Side-chain substitutions in a nanobody against a nuclear transport factor 2 family protein

The surface that the nanobody covers consists of a helix, the strands beside it and neighbouring loops, and it mixes aromatic side chains with polar and acidic ones. It belongs to the target, a nuclear transport factor 2 family protein from a Chitinophagaceae bacterium. Nothing here is measured by experiment; structures and binding effects alike are computed.

Target sequence: MNKSIAEFDAIRKTVDKYGEGISKGDIALLRSAFHPKAMMYGCHGESITMVEIEGLFSYVSAQESPLTTGEKHRYQITKMDLQGQVASVEVLQENCFGVHYVNYFQLLKIEGQWLIVSKAYDAVMTKESVQVTAQESKQVLAG

Starting nanobody: EVQLVESGGGLVQAGGSLRLSCVASGIITGFNFLAWYRQPPGNERDWVATIMGERLQYADSVKGRFTVSRDNAKNTLYLQMNSLEPEDTATYYCWDFHRNIWGQGTLVTVSS

Co-folded model of the target and the binder:
Amino acid sequence: MNKSIAEFDAIRKTVDKYGEGISKGDIALLRSAFHPKAMMYGCHGESITMVEIEGLFSYVSAQESPLTTGEKHRYQITKMDLQGQVASVEVLQENCFGVHYVNYFQLLKIEGQWLIVSKAYDAVMTKESVQVTAQESKQVLAG
Amino acid sequence: EVQLVESGGGLVQAGGSLRLSCVASGIITGFNFLAWYRQPPGNERDWVATIMGERLQYADSVKGRFTVSRDNAKNTLYLQMNSLEPEDTATYYCWDFHRNIWGQGTLVTVSS
Repeated sequence: MNKSIAEFDAIRKTVDKYGEGISKGDIALLRSAFHPKAMMYGCHGESITMVEIEGLFSYVSAQESPLTTGEKHRYQITKMDLQGQVASVEVLQENCFGVHYVNYFQLLKIEGQWLIVSKAYDAVMTKESVQVTAQESKQVLAG
Repeated sequence: EVQLVESGGGLVQAGGSLRLSCVASGIITGFNFLAWYRQPPGNERDWVATIMGERLQYADSVKGRFTVSRDNAKNTLYLQMNSLEPEDTATYYCWDFHRNIWGQGTLVTVSS
């Protein structure tokens, strides 16, 4: 059994680079959570994303950060499995540029560092996201 | 396979206007997260504007002058550029998040 509090803390630290990188719009911090060859796979309704992780960095850079806009981006690890130098992490994510996500991360420990090598996600719209969109559309038509 | 093609660039005097188009070819689902970037001569590519669903965001340097819009029936993304300044001179690119693809760009030159 090579599970330890230190290993769980190290994996959480990597996930925090992802979460805080997005919140701050800090691309360097965000990139540091991932292996350069990492892949991203995901669903937005009928749309499928299967791209190199650089697509995530473009996605974040193409938007004002939550820190700037005041958007209440937050995330929580809901599951973490660790075996040797491999880990699997489930992360719930709210208000990431108006979208909720469920993320499934796979990580490897490479040269003493836990790095995300795979991000699989499902994008979920919220009732609050729908209400804001409807209100904005109404205001545009009235103005 | 999907390709993005920008058009509408050209030479315009300061204070003028241009409308750029980005047309997606091929069968598209989820043409709903799109952005404009620009690359000034000798510089890196900078974010300009994003449309994600009905959410619109603009870089501070273009707020109030540029408007992004989308025509889903034509699979076309637009960038309306008003009150153009020489600093807006750049090659403008559209980007599709879901496919992580870029167009080849359209050159906008703003003369003083």

Residues are numbered sequentially along each chain, without an antibody numbering scheme. Each trial modifies the parent sequence, meaning the best design so far, which is replaced only when a variant improves on it.

Trial 1. Binder Met52, a CDR2 residue resting against target Phe97, is changed to Glu. Carrying this substitution, the binder is predicted to bind less well than the parent sequence. No reliable pose emerges, and a carboxylate is probably a poor partner for the nonpolar ring.

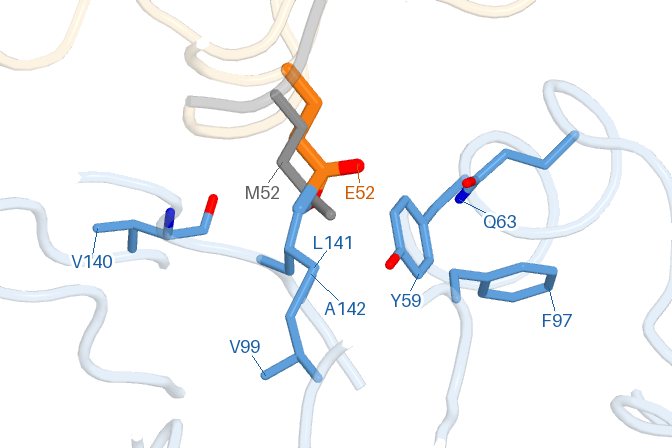
Met52 to Glu, with the old side chain in gray, the new one in orange, and target residues, including Tyr59, Gln63 and Phe97, in blue. Only one of the repeated predictions is pictured each time, with dashes for its possible hydrogen bonds; the text counts only contacts that most of the models share.

Trial 2. Phe97 to Thr and Asn100 to Ser alter CDR3, where binder Phe97 lies against target Met40, His44 and Tyr59, and Asn100 against target Val51. The modelled grip loosens. The new contacts are uncertain; both side chains shrink, so either could leave a gap.

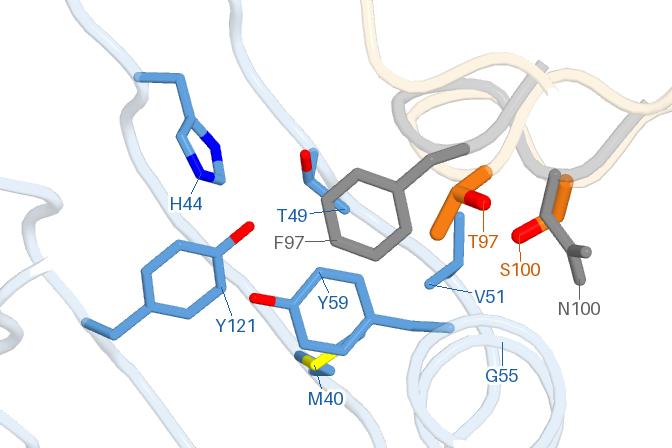
Phe97 to Thr and Asn100 to Ser, overlaid on the parent pose, near target Met40, His44, Val51 and Tyr59.

Trial 3. Binder Met52, the neighbour of target Phe97, is changed to Phe. The predicted outcome is a loss of affinity, with no dependable pose. Since both Glu and Phe fall short, the position may need the flexibility of methionine as well as its nonpolar character.

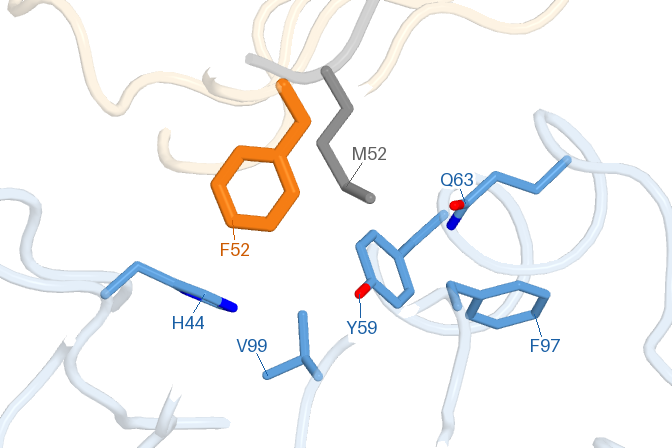
Met52 to Phe, with target Tyr59, Gln63 and Phe97.

Trial 4. Gly30 to Asp alters a CDR1 residue that grazes target Ser47. On this prediction, binding would be weaker. The variant cannot be placed with confidence, but the loop may rely on glycine's small size or backbone freedom.

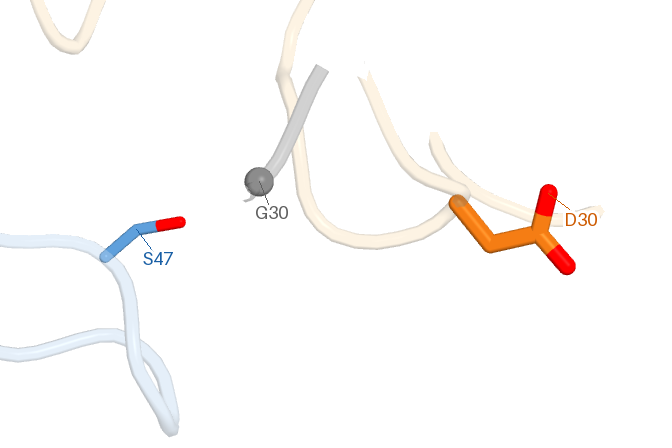
Gly30 to Asp, overlaid on the parent pose, beside target Ser47.

Trial 5. Tyr58 to Ile accompanies Phe97 to Lys. Binder Tyr58 only brushes target Glu64, whereas binder Phe97 covers target Met40, His44 and Tyr59. Carrying both, the binder is impaired in predicted binding, and its pose is unresolved. Putting a charge in place of a packed ring is plausibly costly, although either substitution could be responsible.

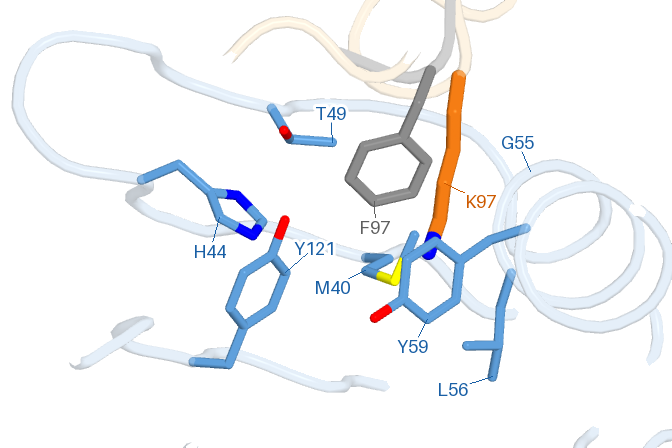
Phe97 to Lys, overlaid on the parent pose, among target Met40, His44 and Tyr59.

Trial 6. Binder Glu54, in CDR2 and without a stable target contact, is changed to Met. The variant's computed hold on the target slackens. No clear pose results, and the contacts do not explain the loss.

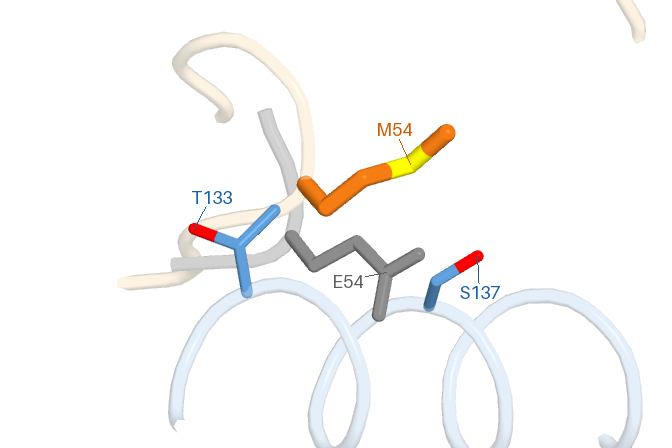
Glu54 to Met, with target Thr133 and Ser137.

Trial 7. Gly53 to Ser in CDR2 is paired with Arg99 to His in CDR3. Gly53 has no lasting target contact, and Arg99 skims target Val51. The prediction is a gain of affinity, and both substitutions enter the parent sequence. Ser53 still has no steady partner and His99 still only skims Val51, so the contacts leave the gain unexplained.

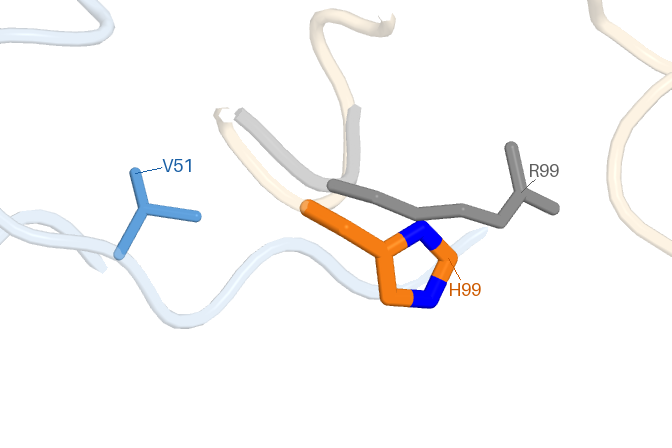
Arg99 to His, beside target Val51.

Trial 8. Thr50 to Ser is combined with Phe97 to Tyr. Binder Thr50, in CDR2, hydrogen-bonds to the backbone of target Ala62, and binder Phe97 in this parent meets target Met40, His44, Thr49 and Tyr59. Binding is predicted to be much stronger, and both substitutions are carried forward. Ser50 keeps the backbone bond, while Tyr97 keeps the ring contacts and adds a hydrogen bond to target Tyr121. A ring tipped with a hydroxyl seems well suited to this partly polar site. However, the pose also shifts, and neither substitution can be credited alone.

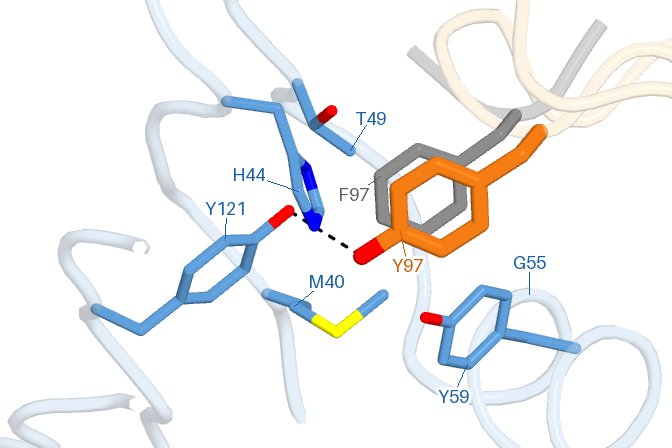
Phe97 to Tyr, among target Met40, His44, Thr49, Tyr59 and Tyr121.

Trial 9. The substitutions are Glu54 to Asn and Tyr97 to Ser. Binder Glu54 now rests on target Thr133, and Tyr97 has the contacts just described. With this pair, the binder is severely impaired in modelled binding and has no trustworthy pose. Serine retains a hydroxyl but probably can neither fill the ring's space nor reach target Tyr121; Asn54 may also contribute.

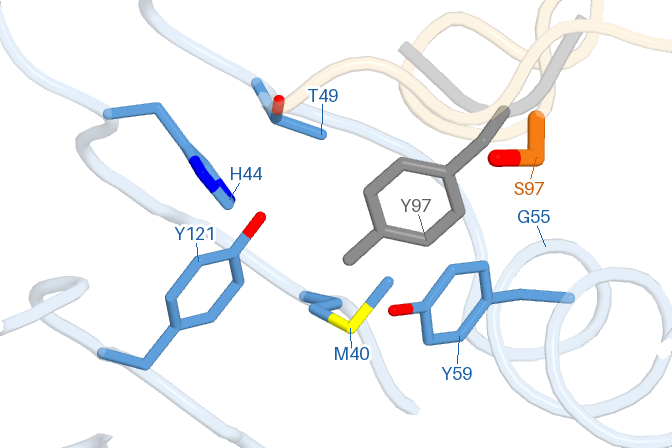
Tyr97 to Ser, with target Met40, His44, Tyr59 and Tyr121.

Trial 10. Gln57 to Glu joins His98 to Phe. Binder Gln57 lies against target Gln63 and hydrogen-bonds to it and to the backbone of target Glu64. Binder His98 contacts target His44 and Ser47 and hydrogen-bonds to target Thr49. The predicted grip loosens greatly, leaving the new contacts undefined. Glu57 would bring a negative charge near target Glu64, and a Phe side chain cannot replace histidine's hydrogen bond, so either could do harm.

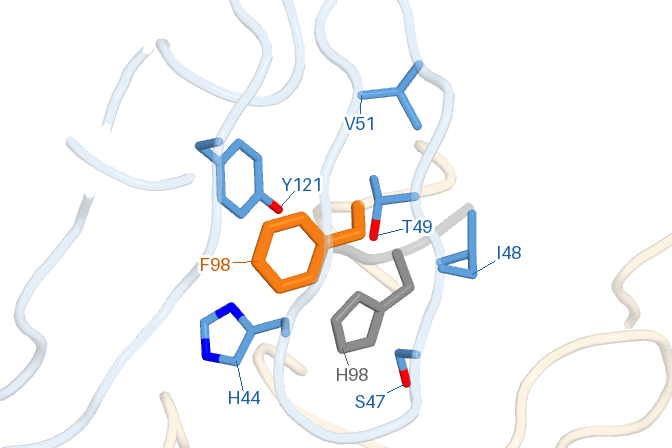
His98 to Phe, near target His44, Ser47 and Thr49.

Trial 11. CDR1 receives Gly30 to Arg and Phe33 to Pro. Gly30 lightly touches target Ser47, and Phe33 sits against target His44 and Tyr59. A large loss of affinity is predicted, with no settled pose. Proline removes an aromatic contact and restricts the backbone, which may distort the loop, although the effect of Arg30 cannot be separated.

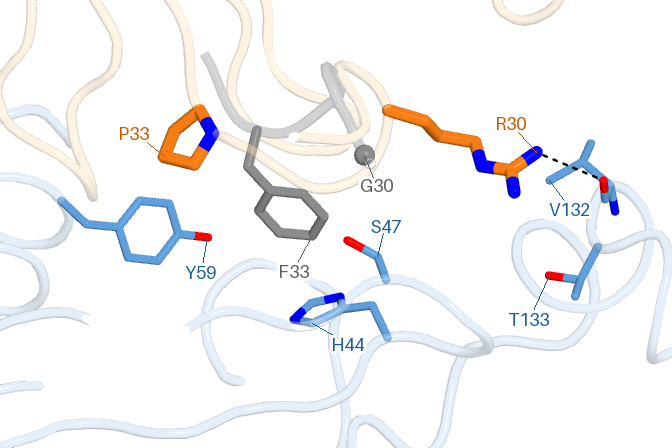
Phe33 to Pro and Gly30 to Arg, with target His44, Ser47 and Tyr59.

Trial 12. Ser50 to Ala is made with Leu56 to Ile, both in CDR2. Ser50 bonds to the backbone of target Ala62, while Leu56 has no persistent target contact. On this prediction, the pair would make binding far weaker. The pose is uncertain, but alanine lacks the hydroxyl that presumably forms the bond to Ala62.

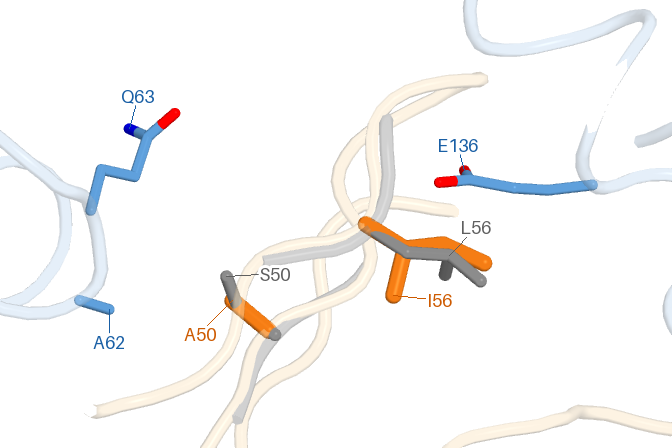
Leu56 to Ile and Ser50 to Ala, overlaid on the parent pose, with target Ala62, Gln63 and Glu136.

Trial 13. Gly30 to Lys accompanies Tyr97 to Leu. Binder Gly30 grazes target Ser47, and Tyr97 spans target Met40, His44, Thr49 and Tyr59 while bonding to Tyr121. Carrying both, the binder is expected to bind less well than the parent sequence. Lys30 still only grazes Ser47, whereas Leu97 retains just the contact with Tyr59. This suggests that nonpolar bulk alone cannot replace the ring, though losing Gly30 may also count.

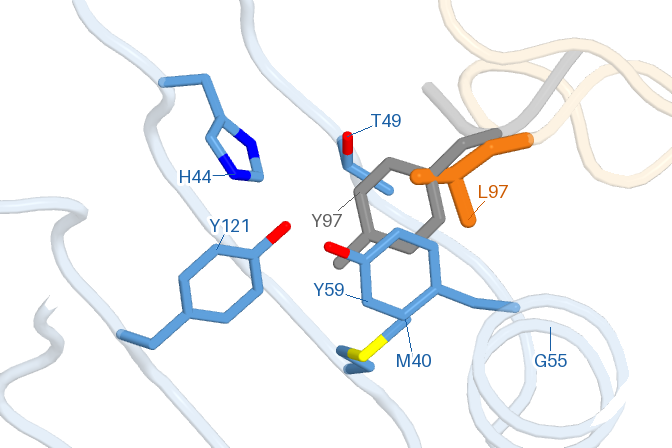
Tyr97 to Leu, among target Met40, His44, Tyr59 and Tyr121.

Trial 14. Ala35 to Gly and Ser50 to Gln alter two binder neighbours of target Ala62; Ala35 brushes it, and Ser50 bonds to its backbone. The modelled grip loosens sharply, and no reliable pose remains. Glutamine can form hydrogen bonds but may be too long for this space, and Gly35 may make the binder locally less rigid.

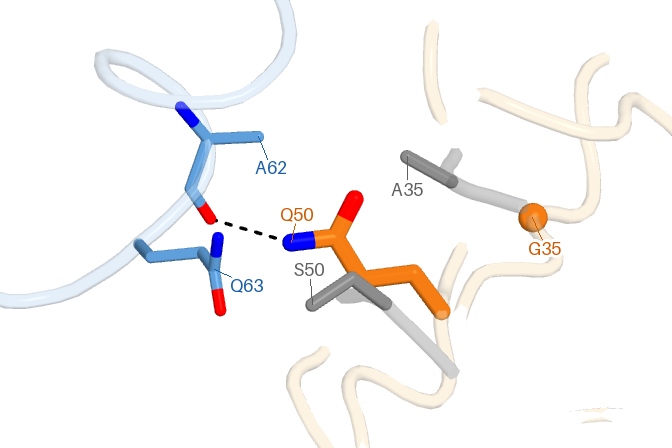
Ser50 to Gln and Ala35 to Gly, beside target Ala62 and Gln63.

Trial 15. Leu56 to Ile is made alone, at a binder position with no stable target partner. The predicted outcome is a gain of affinity, and Ile56 joins the parent sequence. It makes no steady contact either, and binder Gln57 stops packing against target Gln63, so the contacts do not account for the gain. Because trial 12 starts from the same parent, the comparison points to Ser50 to Ala as the likely cause of that loss.

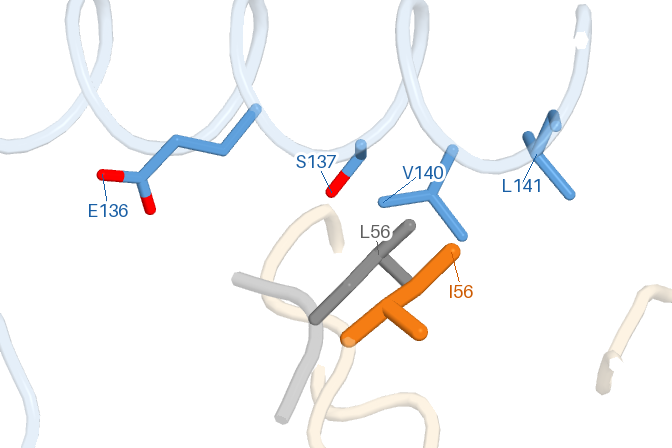
Leu56 to Ile, with target Glu136, Ser137, Val140 and Leu141.

Trial 16. Glu54 to Ser is paired with Arg55 to Ile. Binder Glu54 has no consistent contact in this parent, but Arg55 forms a salt bridge with target Glu71, lies against target Phe97 and hydrogen-bonds to its backbone. Binding is computed to be much weaker, and the variant cannot be placed reliably. An isoleucine side chain offers neither polar interaction, which is the likelier explanation, although Ser54 is not tested alone.

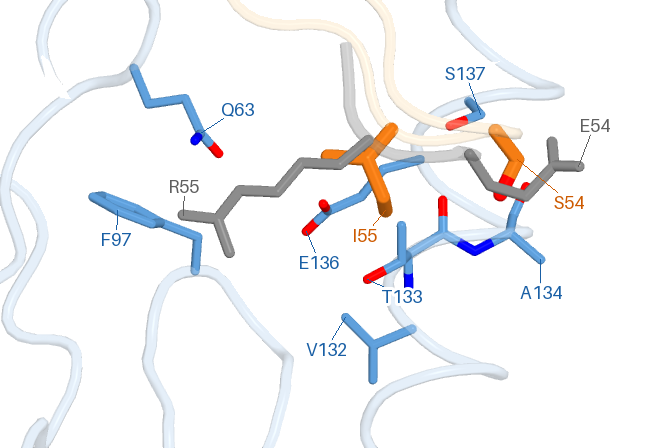
Arg55 to Ile and Glu54 to Ser, overlaid on the parent pose, with target Gln63, Phe97 and Thr133.

The best design comes from trial 15 and carries Thr50 to Ser, Gly53 to Ser, Leu56 to Ile, Phe97 to Tyr and Arg99 to His. It is predicted to bind far better than the starting nanobody, and its interface is modelled with confidence.

Final sequence: EVQLVESGGGLVQAGGSLRLSCVASGIITGFNFLAWYRQPPGNERDWVASIMSERIQYADSVKGRFTVSRDNAKNTLYLQMNSLEPEDTATYYCWDYHHNIWGQGTLVTVSS

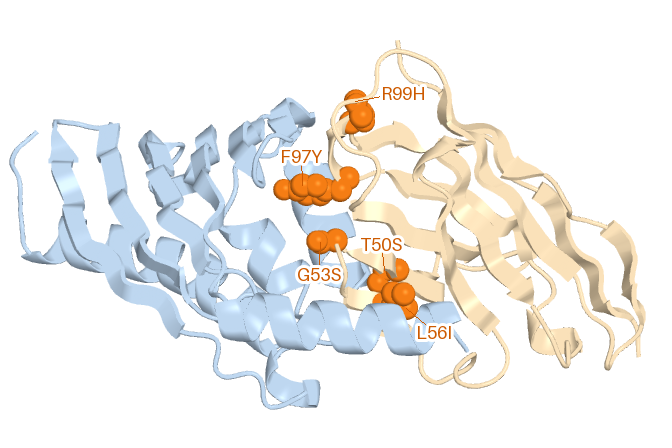
The whole final complex, with the target in pale blue, the binder in pale orange, and side chains that differ from the start as orange spheres.

Against this target, the predictions favor aromatic side chains around target His44 and Tyr59. Binder Phe33, Trp95, Tyr97 and His98 supply them, with Tyr97 also bonding to target Tyr121 and His98 to target Thr49. Along the helix, they favor a small hydroxyl-bearing residue at binder position 50, facing the backbone of target Ala62. The binder's framework residues Tyr37 and Trp47 also engage this helix, and Lys63 pairs with target Glu64, although no trial tests them. Toward the target's loops, the preferred binder residues are a flexible Met52, a positive Arg55 and a neutral, polar Gln57.

The predictions disfavor small, charged or aliphatic replacements at binder position 97, Ala or Gln at 50, Glu or Phe at 52, Pro at 33 and charged replacements for Gly30, with the caution that much of this evidence comes from paired substitutions. They favor keeping Ile56 and the pair Ser53 and His99, even though these residues make little or no direct contact with the target.